Engineer: The target is a MATH domain-containing protein, with this sequence: NPGPGFYTGKPGYKLCLRLHIQLPNSQRCANFISLFVHTMQGEYDSHLPWPFQGTIRLSILDQSEGLARQNHEEVMEAKPELLAFQRPTIHRNPKGFGYVTFMHLQALKQRTYVKDDTLLVRCEVVTRKILTNVRTDLLN

The starting nanobody is: QVQLQESGGGLVQPGGSLRLSCAASGSTFDIHRMGWYRQPPGKQREWVATISRRGQANYADSVKGRFAISRDNAKNTVYLQMNDLKPEDTAVYYCNAGLFLTPSWGQGTQVTVSS

How does it sit?

Analyst: All structures and outcomes here come from computational prediction, so real binding may differ. Numbering runs sequentially along each chain, not by an antibody scheme.

In CDR1, Asp30 and Arg33 form salt bridges with target Lys79 and Glu74. In CDR3, Phe100 nestles among target residues including Met76, Leu82 and Phe97. The framework contributes too, with Tyr37 and Trp47 resting against target His104.

Engineer: What do Asn58 to Gln and Pro103 to Gln do together?

Analyst: The modelled interface improves, and this mutant becomes the running best. In CDR2, Asn58 hydrogen-bonds to target Gln70, whereas the longer Gln58 bonds to target His72 and lies against it and Ala107. In CDR3, Gln103 keeps proline's contact with target Thr101 but not Val100. Binder Ile31 also gains a backbone hydrogen bond to target Tyr99. Neither replacement can be credited alone.

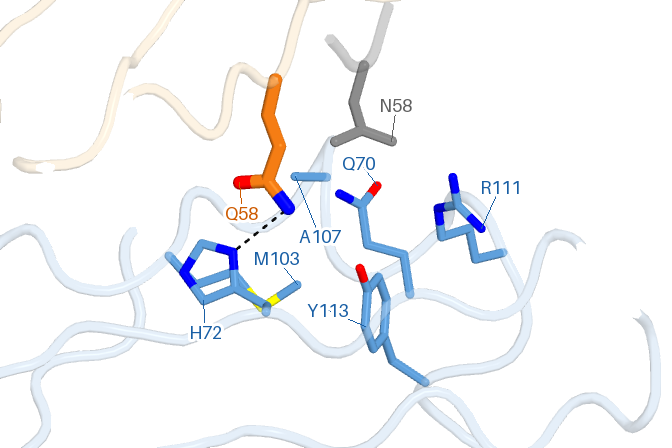
Asn58 to Gln, with the old side chain gray, the new one orange, and target residues including Gln70, His72 and Ala107 blue. Only one of the repeated predictions is pictured each time, with dashes for its possible hydrogen bonds; a bond that most other predictions lack is treated as absent in the text.

Engineer: And Thr50 to Tyr with Arg54 to Tyr, both in CDR2?

Analyst: Predicted affinity decreases. Tyr50 reaches target His72 and the His104 backbone, where threonine has no lasting contact. Tyr54 removes a positive charge near target Arg57, but gives up most of arginine's packing against target Val75. Binder Asp61 also loses its hydrogen bond to target Gln110, so the losses may outweigh the gains.

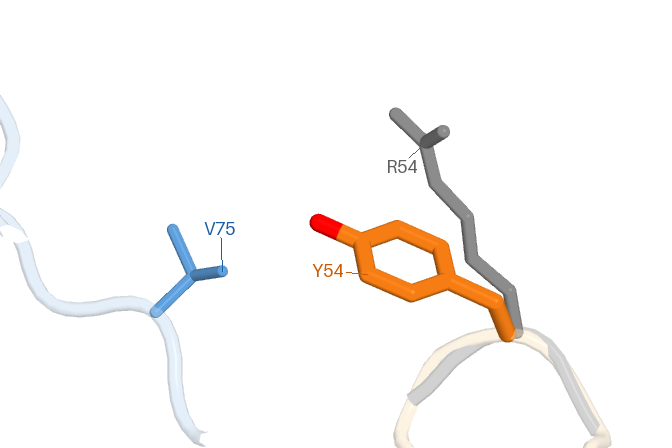
Arg54 to Tyr beside target Val75, with the old binder laid onto the new pose.

Engineer: What about Gln56 to Asn?

Analyst: The predicted effect is negative. Gln56, in CDR2, hydrogen-bonds to the target backbone at Asn71 and Glu73, while Asn56 holds no stable contact. The same amide, one methylene shorter, probably cannot reach.

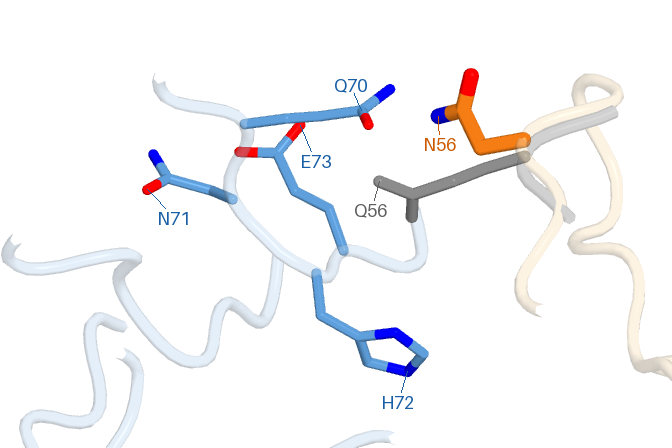
Gln56 to Asn beside target Gln70 through Glu73.

Engineer: How does Ser52 to Phe with Gly98 to Met fare?

Analyst: The modelled interface deteriorates sharply. Binder Ser52 only grazes target Glu73 and Glu74, as binder Gly98 does target Tyr99 and Thr101. There may be too little room for bulky side chains, but the mutant cannot be placed reliably, so contacts cannot settle it.

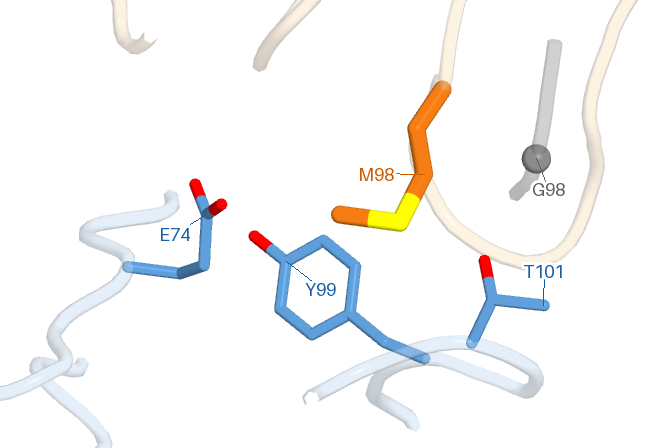
Gly98 to Met with target Glu74, Tyr99 and Thr101.

Engineer: What happens with Arg33 to His and Arg53 to Tyr?

Analyst: Predicted affinity decreases greatly. In the running best, Arg33 pairs with target Glu74 and hydrogen-bonds to the target backbone at Thr101 and Phe102. Arg53, in CDR2, pairs with target Glu77 and bonds to the backbone of target Val75. The mutant has no dependable predicted placement, plausibly because neither ring offers arginine's reach and steady positive charge.

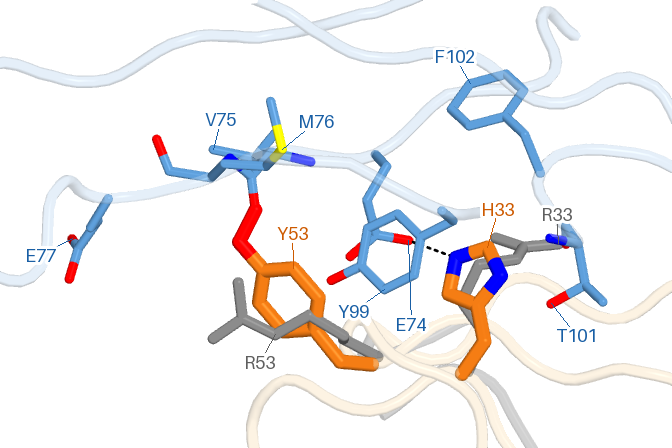
Arg33 to His and Arg53 to Tyr, with target residues including Glu74, Glu77 and Phe102.

Engineer: And Phe100 to Ala, in CDR3?

Analyst: Predicted affinity increases, and Ala100 joins the running best. The ring's contacts with target Leu82 and Phe97 disappear, while the backbone-to-backbone hydrogen bonds with target Gly98 and Val100 remain. Perhaps that pairing forms more comfortably with a small side chain, though no new contact explains the gain.

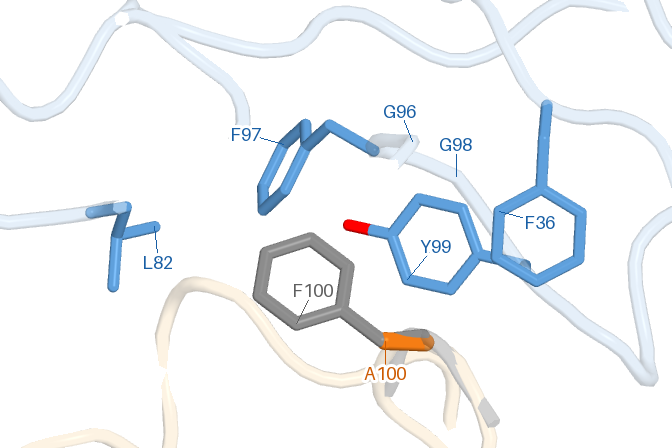
Phe100 to Ala near target Leu82, Phe97 and Gly98.

Engineer: What about Thr28 to Val combined with Gln56 to Asn?

Analyst: The predicted effect is strongly negative. Binder position 28, in CDR1, has no regular partner either way. Asn56 loses glutamine's backbone bonds and merely brushes target Gln70. The nanobody shifts, breaking the hydrogen bonds from Ile31 to target Tyr99 and from Arg33 to target Thr101.

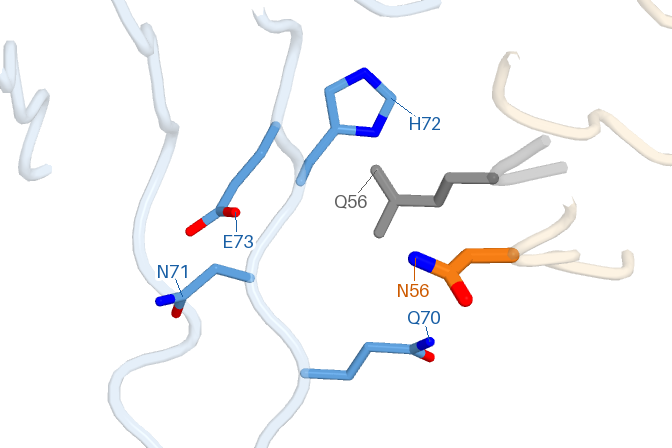
Gln56 to Asn in the double mutant, with target Gln70 through Glu73.

Engineer: And Gln56 to Asn alone, with Ala100 in place?

Analyst: The modelled interface deteriorates, again losing the bonds to target Asn71 and Glu73. The drop is smaller than in the double mutant, which suggests that Val28 adds to the harm there despite lacking a target partner.

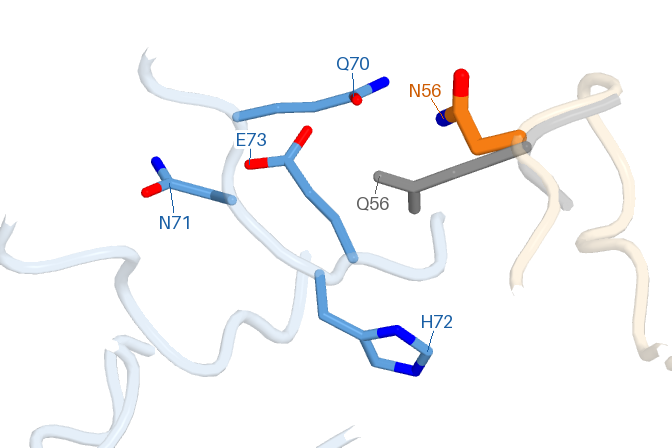
Gln56 to Asn alone, with target Gln70 through Glu73.

Engineer: What does Ser52 to Arg do in CDR2?

Analyst: It brings a large decrease in predicted affinity. Serine sits lightly beside target Glu73 and Glu74, yet arginine bridges to neither, instead bonding to and leaning on target His72. Meanwhile binder Arg33 loses its salt bridge with target Glu74. The added arginine seems to disrupt an existing charge pair.

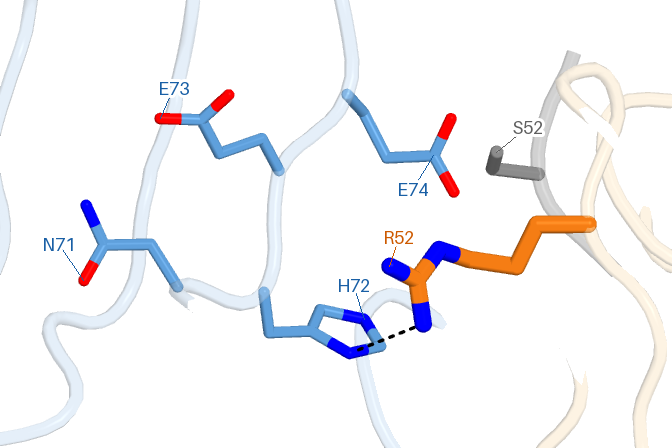
Ser52 to Arg beside target Asn71 through Glu74.

Engineer: How about Leu101 to Phe, in CDR3?

Analyst: Predicted affinity is essentially unchanged, so the running best keeps leucine. Both side chains meet target Phe36, and the ring also reaches target Arg28 and Val100. Either hydrophobic residue appears acceptable, with no evident reward for the extra contact.

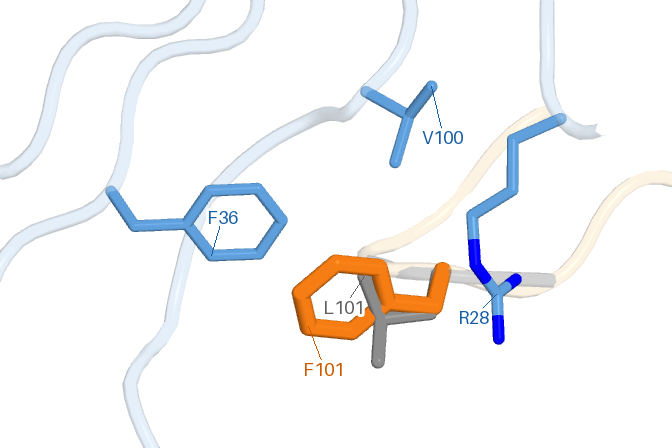
Leu101 to Phe with target Arg28, Phe36 and Val100.

Engineer: And Arg54 to Pro?

Analyst: The modelled interface deteriorates badly. As with tyrosine, the like charge near target Arg57 goes, but so does most contact with target Val75. Neighbouring binder Arg53 also loses its backbone hydrogen bond to target Glu74. Arginine's packing may be worth more than its repulsion costs, and proline may additionally constrain the loop.

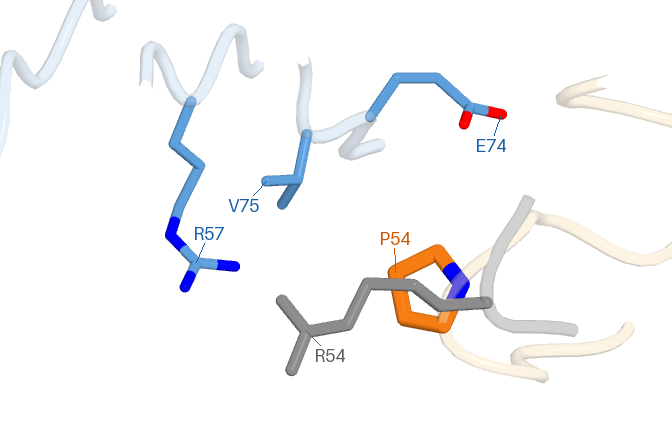
Arg54 to Pro with target Arg57, Glu74 and Val75.

Engineer: What follows from Arg53 to Phe?

Analyst: A strongly negative predicted effect. Phe53 retains the backbone hydrogen bond to target Glu74, but its nonpolar ring cannot reproduce the salt bridge with target Glu77 or the bond to target Val75. This single replacement points to arginine's charged tip as important here.

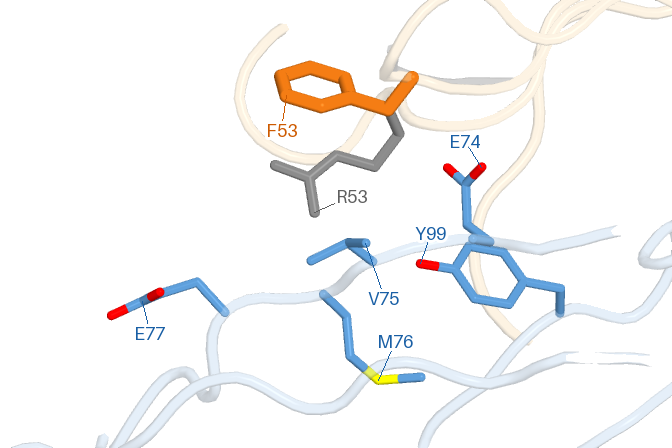
Arg53 to Phe with target Glu74 through Glu77 and Tyr99.

Engineer: What about Thr50 to Val?

Analyst: Predicted affinity decreases. Both side chains only skim target Phe32, so direct contacts do not explain it. Trading a hydroxyl for a methyl may disturb the neighbours: binder Trp47 takes over from Tyr37 against target Phe32, Gln58 leaves target Ala107, and Tyr59 loses its backbone bond to target Gln110.

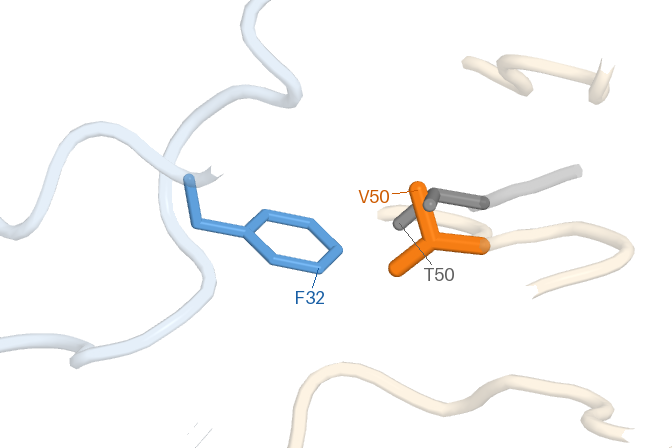
Thr50 to Val beside target Phe32.

Engineer: And Gln56 to Arg?

Analyst: The modelled interface deteriorates markedly. Arg56 gains a salt bridge with target Glu73 but forfeits the hydrogen bonds to the target backbone at Asn71 and Glu73. Together with the asparagine mutants, this suggests the site needs an amide at glutamine's length.

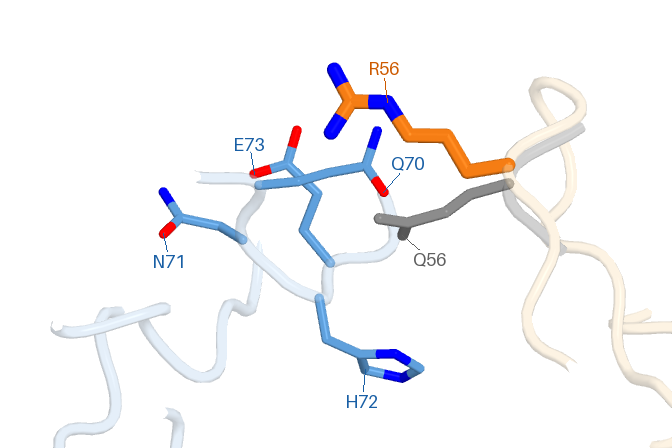
Gln56 to Arg with target Gln70 through Glu73.

Engineer: How do Arg33 to Asp and Tyr59 to His fare?

Analyst: Predicted affinity decreases steeply. Asp33 keeps only the contact with target Tyr99, and its negative charge probably suits target Glu74 poorly. In CDR2, His59 loses the backbone bond to target Gln110 and scarcely meets target Gln106. The whole nanobody moves, and the two replacements' shares cannot be separated.

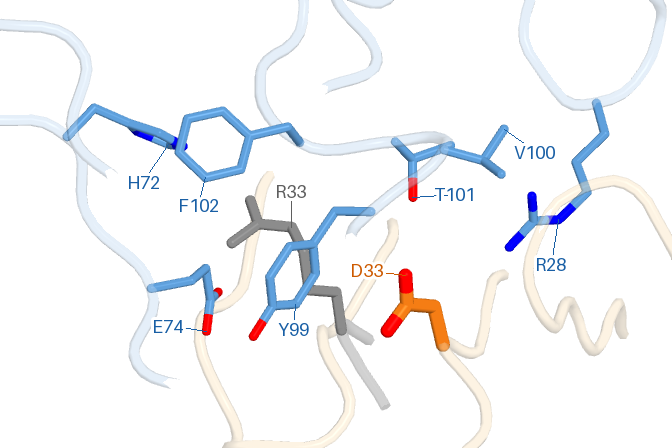
Arg33 to Asp with target residues including Glu74, Tyr99, Thr101 and Phe102.

Engineer: What about Gly98 to Ser with Leu99 to Ile, in CDR3?

Analyst: The predicted effect is positive, and both enter the running best. Where glycine hardly engages, Ser98 fits against target Thr101 and hydrogen-bonds to it. Ile99 preserves leucine's contacts with the aromatic target residues Phe97 and Tyr99, and binder Trp47 gains contact with target Phe32. The small hydroxyl is a plausible contributor, but neither replacement appears alone.

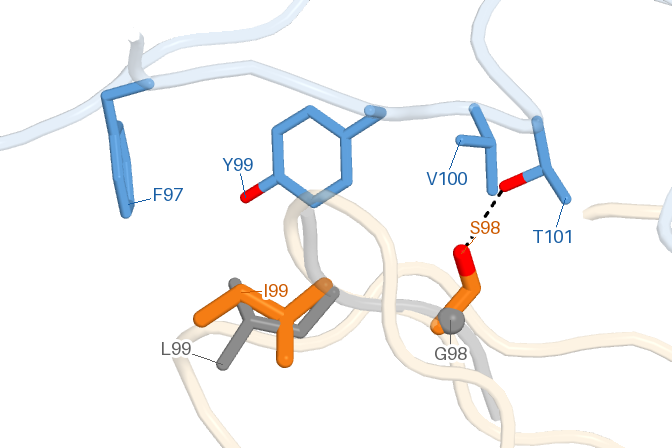
Gly98 to Ser and Leu99 to Ile with target Phe97, Tyr99, Val100 and Thr101.

Engineer: Which design is best overall?

Analyst: The one carrying Gln58, Ser98, Ile99, Ala100 and Gln103: QVQLQESGGGLVQPGGSLRLSCAASGSTFDIHRMGWYRQPPGKQREWVATISRRGQAQYADSVKGRFAISRDNAKNTVYLQMNDLKPEDTAVYYCNASIALTQSWGQGTQVTVSS

Its interface is confidently modelled and improves greatly on the start.

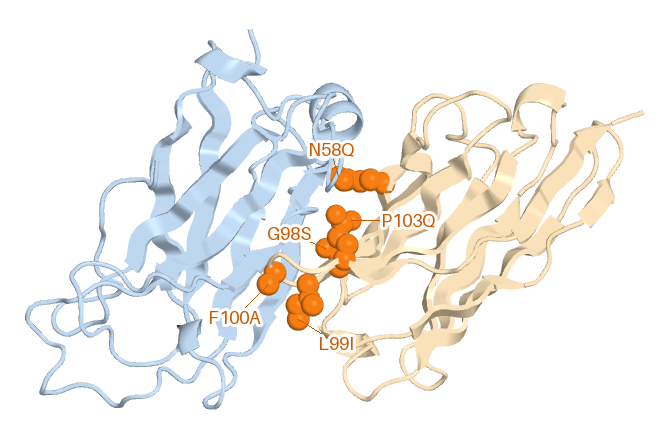
The final complex, with the target pale blue, the binder pale orange, and side chains that differ from the start as orange spheres.

Engineer: So what does this target want from a binder?

Analyst: The predictions favor arginines at binder positions 33 and 53, pairing with target Glu74 and Glu77, and Gln56 reaching the target backbone. Arg54 against target Val75 seems worth keeping despite the nearby like charge. In CDR3 they favor a small residue at 100, where the backbone does the bonding, and accept leucine or phenylalanine at 101. Gln58 with Gln103, and Ser98 with hydrophobic Ile99, are supported only as pairs. Framework Tyr37 and Trp47 supply aromatic packing against target Phe32.

They argue against shortening or charging binder position 56, adding bulk at 52, putting proline at 54 or valine at 50, and gaining a new contact at the expense of the established salt bridges and backbone hydrogen bonds.